Side-chain substitutions in a minibinder against a Chloroflexota cyclase

An exposed glutamine is the most distinctive residue of this site on a cyclase from a Chloroflexota bacterium. It sits on a helix, a long polar side chain next to a surface made largely of prolines, alanines and valines. The binder is a 94-residue minibinder that meets this surface with two helices. All structures and outcomes here are computed predictions, and real binding may differ.

Target sequence, possibly one domain of the protein: MVKVIVQHRVIDYDRWLPVFTDHESVRRRHGAIGHSISREIADRNSVVIVNEFATVDGARAFSQDPSLPAAMAAGGVDGVPHVWIADDAETRTY

Starting binder sequence: NEKEKEEKMERIIELFEELHEEIQELLEEISEGLSEEQRDEIWHKMLRFNLFVFELLQKIQRGEEVDLEELLEELRERAQELIREIEEIYERSQ

Structure prediction before any mutation:
Amino acid sequence: MVKVIVQHRVIDYDRWLPVFTDHESVRRRHGAIGHSISREIADRNSVVIVNEFATVDGARAFSQDPSLPAAMAAGGVDGVPHVWIADDAETRTY
Amino acid sequence: NEKEKEEKMERIIELFEELHEEIQELLEEISEGLSEEQRDEIWHKMLRFNLFVFELLQKIQRGEEVDLEELLEELRERAQELIREIEEIYERSQ
């Protein structure tokens, strides 16, 4: 499994969330199979998104989709997003 | 005003989509000749280009005074630089 991990701040989480949700069709077109959204405890407008992809090629294609900059602007993403593509090394539950 | 912001953003998005298509055509031509290391290197450069477009859109969304024609020219210059960088990466393996 391949993860696209994104951290960015947003001006208003409630403005951002619908825009993120509406962009799901683009993620799925590139092979996304799920996601999680986490909000920093100390800064509720700092958001960490983990997207799950079937392939590295899909993850790369999604991160380069031409609709993504416009979606981030419309959702009120603030400052520079930080992005990682990584494959799973270990997953364990305690 | 909001209508001017929308018009400026549309101009940037339209040019970005044209440039993105040119870059994708180049990538399709060379894709079979790229190693995984080259694909990753190109992906990082593509990500930075997409983030640059997002930064232009942020300036307009914030209502910053911008010279649109200068921003469009800078966008063209960044795309040409990216194309040259992709070609250099490809040529190193030939």

That glutamine is the target's Gln64. In the starting model, the binder's second helix runs from the target's Arg60, past Gln64 and the strand residues Val83 and Ile85, to a patch formed by Pro69, Met72, Ala73, Val77 and Pro81. The binder's first helix lies against the target's Pro66, Pro69 and Ala70. Each trial makes a substitution in the incumbent, the best design so far, and is compared with it.

1. W43F changes the binder's Trp43, on the second helix, which lies against the target's Arg60, Ser63, Gln64, Val83 and Ile85 and hydrogen-bonds to Ser63. The variant is inferior by the score. Phenylalanine still reaches Arg60, Ser63 and Ile85, but loses Gln64, Val83 and the hydrogen bond. The binder's His20 also loses its bond to the Gln64 backbone. The smaller ring, with no NH to donate, probably cannot serve both the polar and nonpolar sides of this surface.

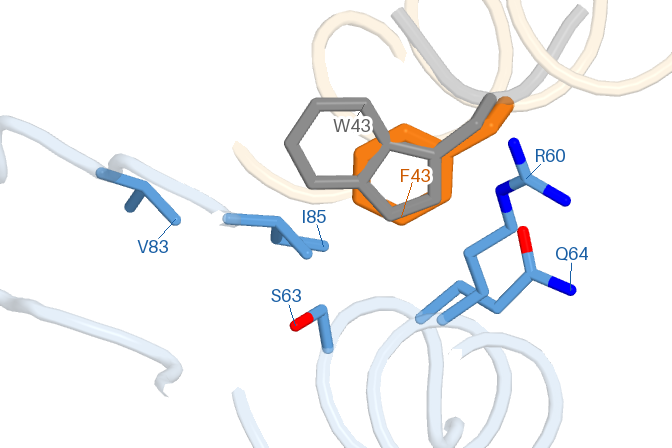
W43F with the target's Arg60, Ser63, Gln64, Val83 and Ile85, showing the old side chain in gray, the new one in orange and target residues in blue. Each close-up shows one of several predicted models, with close polar atoms joined by dashes; only those that persist from model to model count as bonds in the text.

2. M46S shortens the binder's Met46, a second-helix residue resting on the target's Gln64. By the score, the result is far inferior. Serine still touches Gln64, while the binder's Asn50 stops packing there. The contacts alone do not explain so large a drop, though serine offers less nonpolar surface than methionine and supports a helix less well.

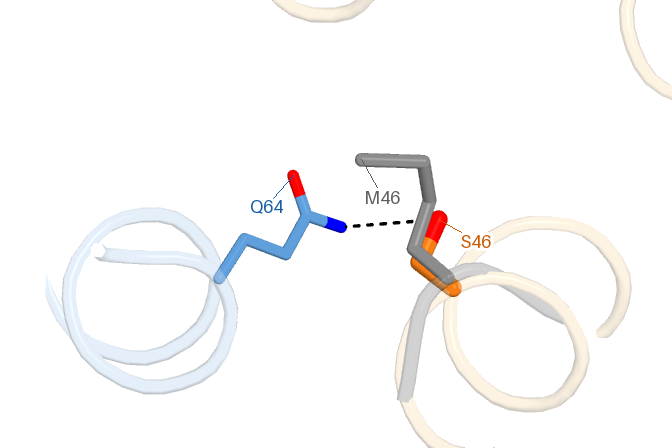
M46S beside the target's Gln64.

3. W43R puts arginine in place of the binder's Trp43, which spans the target's surface from Arg60 to Ile85. This design is far inferior by the score. The model cannot place the binder reliably, so no new contacts can be read from it. A flexible, positive side chain is plausibly a poor replacement for a broad ring beside the target's own Arg60 and its nonpolar strand residues.

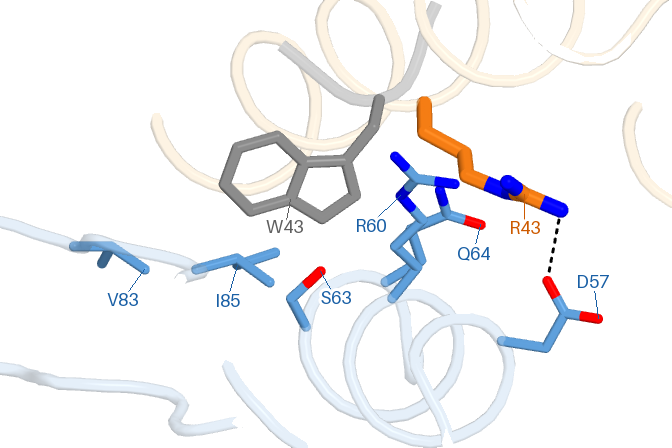
W43R with the target's Asp57, Arg60, Ser63, Gln64, Val83 and Ile85.

4. E17D trims the binder's Glu17, on the first helix, where it only grazes the target's Pro66. The score is essentially unchanged, and the incumbent stays. Aspartate grazes Pro66 too, and neither acid seems to gain much from a proline ring. The binder's Asn50 again stops packing on the target's Gln64, which suggests that this loss was not the main problem with M46S.

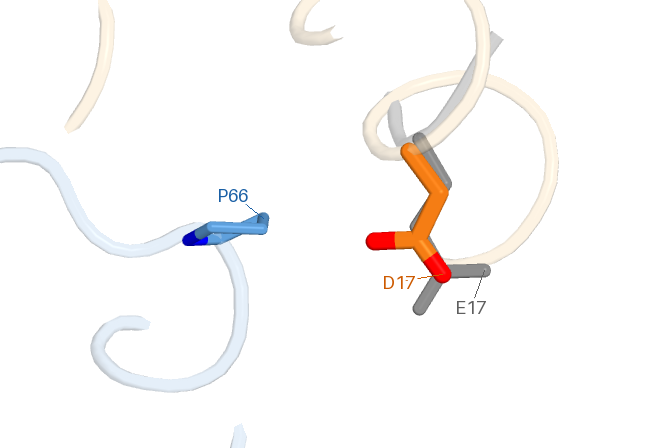
E17D near the target's Pro66.

5. E36R reverses the charge of the binder's Glu36, a second-helix residue that forms a salt bridge with the target's Arg60. The variant is level with the incumbent by the score and is not kept. Arg36 finds no lasting partner. Elsewhere, the binder's Gln58 gains a hydrogen bond to the backbone of the target's Gly79, and Asn50 loses its packing on the target's Gln64. The salt bridge appears dispensable, perhaps because water competes for it at the rim of the site.

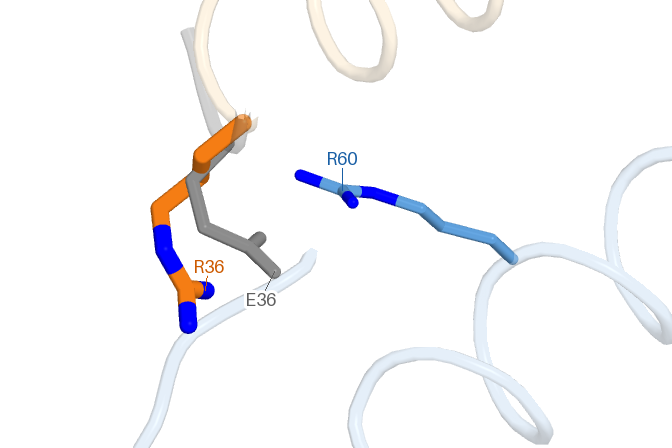
E36R with the target's Arg60.

6. F16M replaces the binder's Phe16, which sits on the first helix against the target's Pro66 and Pro69. The score shows no real difference, so phenylalanine remains. Methionine keeps Pro66 but not Pro69, and the binder's Asn50 again loses its packing on the target's Gln64. A sizeable nonpolar side chain seems to be enough here, aromatic or not.

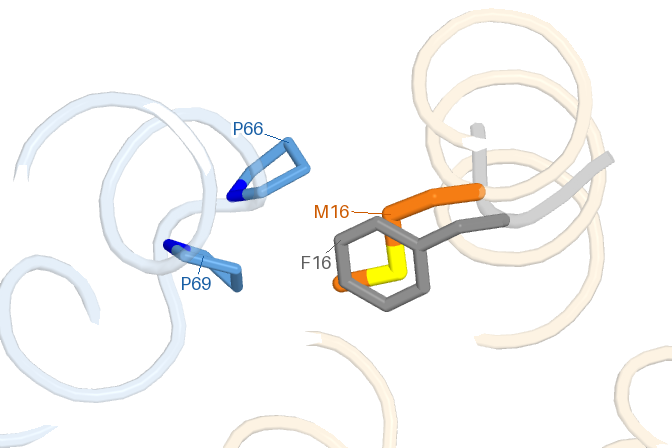
F16M with the target's Pro66 and Pro69.

7. L57W enlarges the binder's Leu57, on the second helix, which contacts the target's Pro69 and Ala73. It proves far inferior by the score. Tryptophan lies on Ala70 and Ala73 instead, and the binder shifts, with its Val53 leaving the target's Pro69 and its Asn50 no longer packing on Gln64. The two helices probably approach too closely here to fit an indole ring.

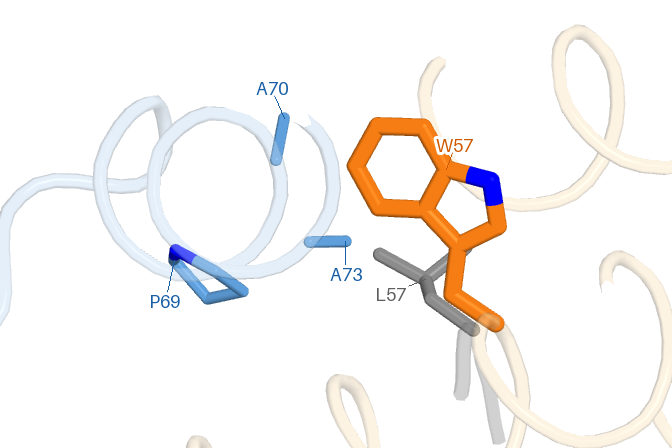
L57W with the target's Pro69, Ala70 and Ala73.

8. H44Q alters the binder's His44, a second-helix residue with no persistent contact with the target. The variant is superior by the score and becomes the incumbent, so Gln44 is carried into the following trials. Glutamine makes no lasting contact either, and the binder's Asn50 loses its packing on the target's Gln64. The contacts do not account for the gain. One possibility is that glutamine, generally the better helix former, steadies the segment bearing the binder's Trp43.

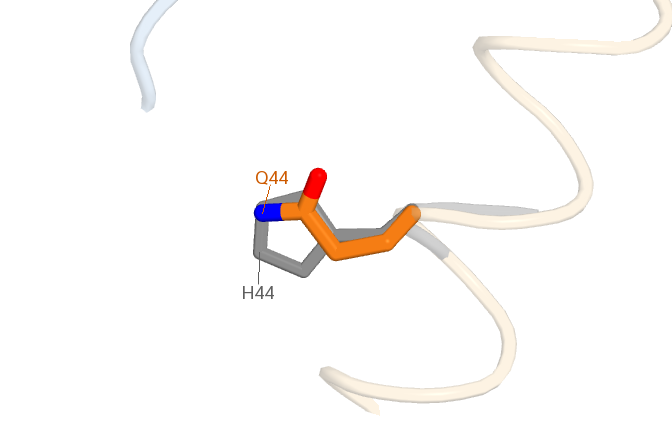
H44Q, with no target residue close enough to be drawn.

9. V53M lengthens the binder's Val53, which meets the target's Pro69 from the second helix. By the score it ties with the incumbent and is set aside. Methionine keeps that contact, while the binder's Asn50 picks up the target's Pro69 and its Leu57 picks up Ala70. There seems to be room for a longer side chain, but the added contacts bring no predicted benefit.

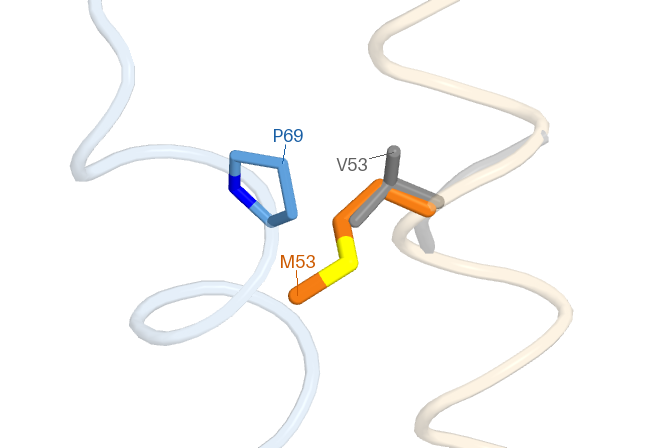
V53M against the target's Pro69.

10. Q61R gives a positive charge to the binder's Gln61, a second-helix residue that hydrogen-bonds to the backbone of the target's Ala73. The outcome is far inferior by the score. Arginine keeps the bond and also packs against Ala73, but it brings its charge close to the target's Arg15. Repulsion between the two arginines is the likely cause.

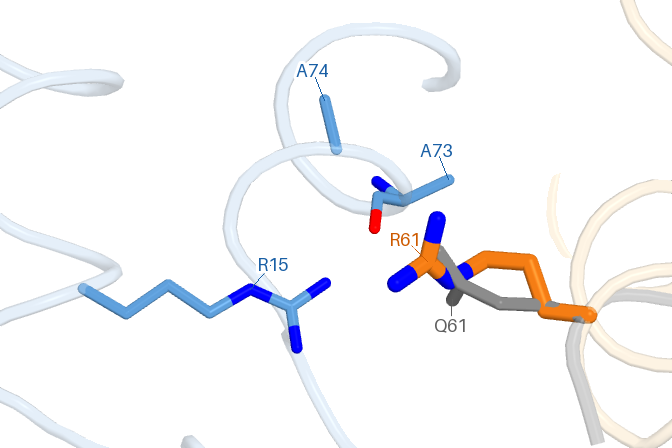
Q61R with the target's Arg15, Ala73 and Ala74.

11. L51I swaps the binder's Leu51, on the second helix against the target's Pro81, for its isomer. The score hardly moves, and leucine is retained. Isoleucine, which branches closer to the backbone, only brushes Pro81. Close packing at this position appears to matter little.

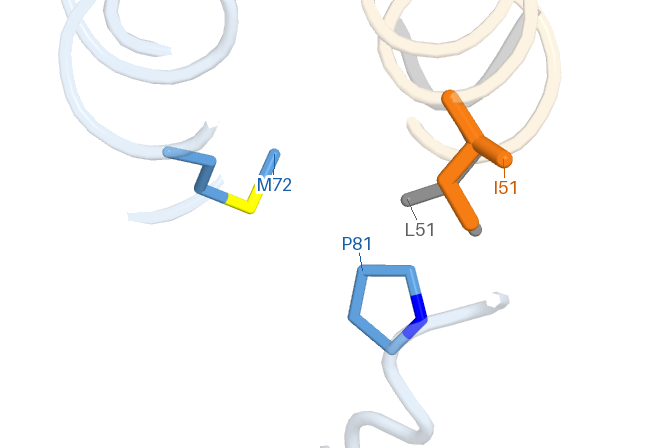
L51I with the target's Met72 and Pro81.

12. F16P places proline at the binder's Phe16, the first-helix residue covering the target's Pro66 and Pro69. This variant is inferior by the score. Proline makes only glancing contact with Pro66, although the binder's Asn50 gains packing on the target's Pro69 and a hydrogen bond to the Asp65 backbone. Since methionine gave up Pro69 at no evident cost, the likelier causes are the poorer cover of Pro66 and proline's tendency to disrupt a helix.

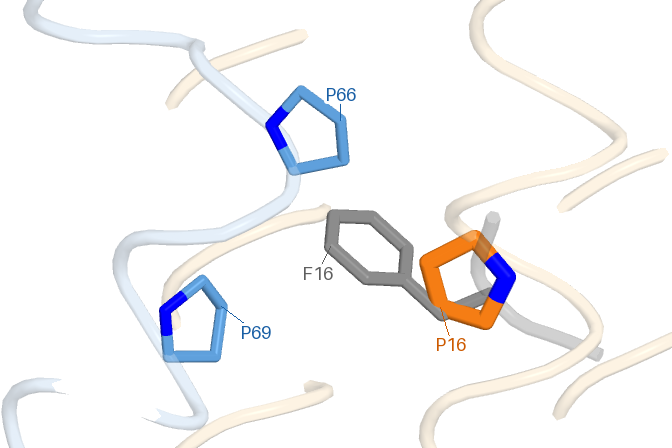
F16P with the target's Pro66 and Pro69.

13. L47F introduces an aromatic ring at the binder's Leu47, which rests on the target's Val83 one helical turn from the binder's Trp43. The score marks it as inferior. Phenylalanine still contacts Val83 and gains no other partner. The contacts give no clear reason, but a flat, rigid ring may fit against this strand less well than leucine does.

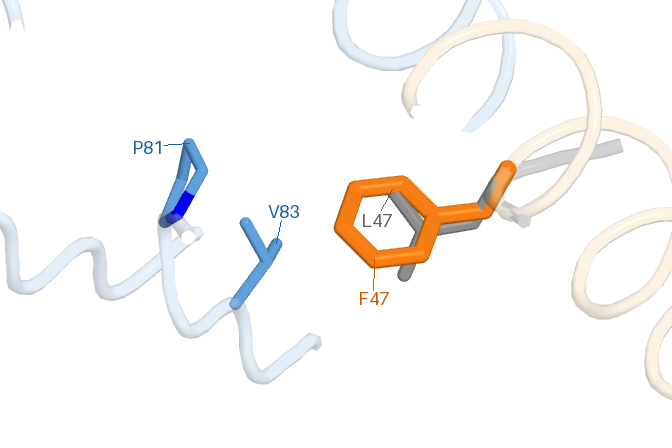
L47F with the target's Pro81 and Val83.

14. R48Q removes the charge from the binder's Arg48, a second-helix residue that does not regularly touch the target. The two designs are comparable by the score, and the incumbent stands. Glutamine is equally detached from the target, so this position probably has little bearing on the interface.

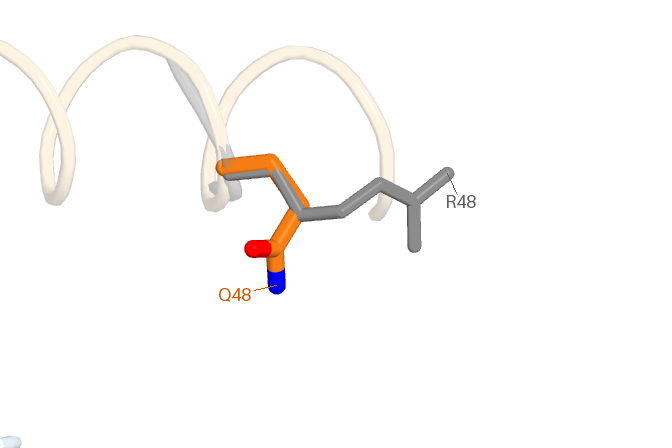
R48Q, with no target residue near enough to be shown.

15. L47M exchanges the binder's Leu47, again at its contact with the target's Val83, for an unbranched side chain. The design is inferior by the score. Methionine touches the target's Ser63 as well as Val83, but the binder's Leu51 loses its packing on Pro81. That loss is a doubtful explanation, since L51I loosened the same contact harmlessly. Taken with L47F, the result suggests that leucine's compact, branched shape suits this spot.

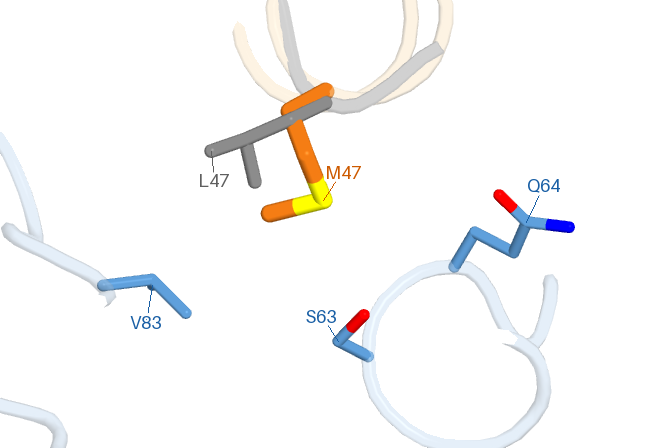
L47M with the target's Ser63, Gln64 and Val83.

16. V53F sets a ring at the binder's Val53, over the target's Pro69. It is on a par with the incumbent by the score and is not adopted. Phenylalanine maintains the contact, and the binder's Arg39 comes to lie against the target's Arg60. Meanwhile, the binder's Ile13 leaves the target's Ala70, and its Asn50 loses the hydrogen bond to the Gln64 backbone. As with methionine, extra bulk appears to be tolerated without being useful.

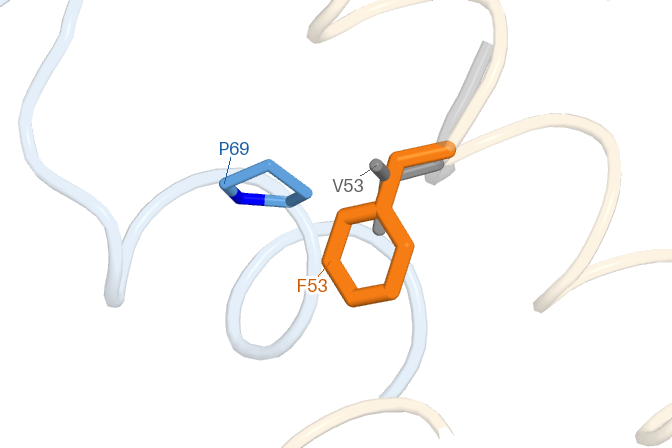
V53F against the target's Pro69.

17. E17Y puts tyrosine at the binder's Glu17, the first-helix residue that skims the target's Pro66. By the score the variant is superior, and it becomes the incumbent. Tyrosine packs against Pro66, and the binder's Arg39 settles against the target's Arg60 despite their like charges. The arginine contact also appeared with V53F without a gain, so the tyrosine contact is the likelier reason. Aromatic rings pair well with proline, offering a broad face that neither glutamate nor aspartate has.

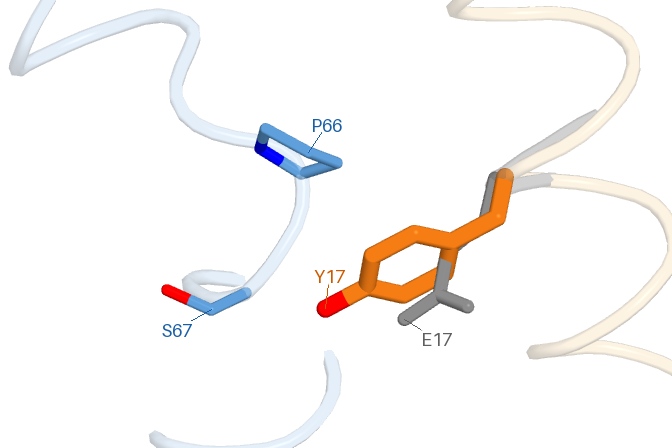
E17Y with the target's Pro66 and Ser67.

The best design overall carries H44Q and E17Y. It is superior to the starting design by the score, and its interface is predicted with confidence.

Final binder sequence: NEKEKEEKMERIIELFYELHEEIQELLEEISEGLSEEQRDEIWQKMLRFNLFVFELLQKIQRGEEVDLEELLEELRERAQELIREIEEIYERSQ

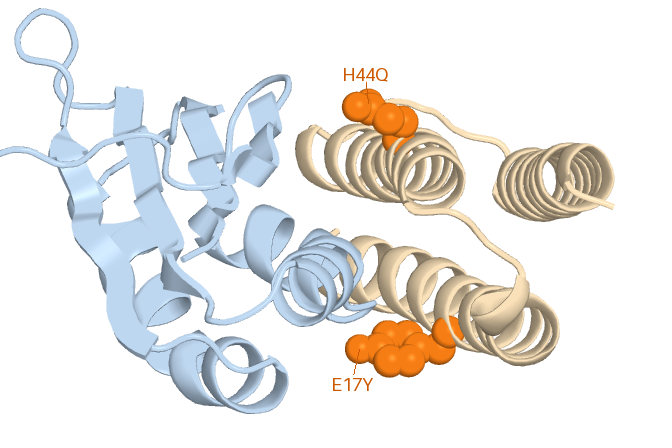
The final complex, with the target in pale blue, the binder in pale orange and the side chains that differ from the start as orange spheres.

Against this target, the predictions favor a binder whose second helix presents tryptophan at position 43, covering the surface from the target's Arg60 to Ile85 and hydrogen-bonding to Ser63. They favor methionine at binder position 46 against the target's Gln64, leucine at 47 against Val83, and leucine at 57 against Pro69 and Ala73. At binder position 61 they favor neutral glutamine, which bonds to the target's Ala73 backbone without placing a charge near Arg15. The binder's Phe54 covers the target's patch from Pro69 to Pro81, and its Asn50 and Gln58 hydrogen-bond to the target's backbone, but these positions remain untested.

On the binder's first helix, the predictions favor covering the target's Pro66 with tyrosine at position 17 and a large nonpolar side chain at 16. Glutamine is preferred to histidine at binder position 44, for reasons the interface does not reveal. Binder positions 36, 48, 51 and 53 tolerate the substitutions tried. The choices the predictions weigh against most heavily are arginine at 43 or 61, serine at 46 and tryptophan at 57, followed by phenylalanine at 43, phenylalanine or methionine at 47, and proline at 16.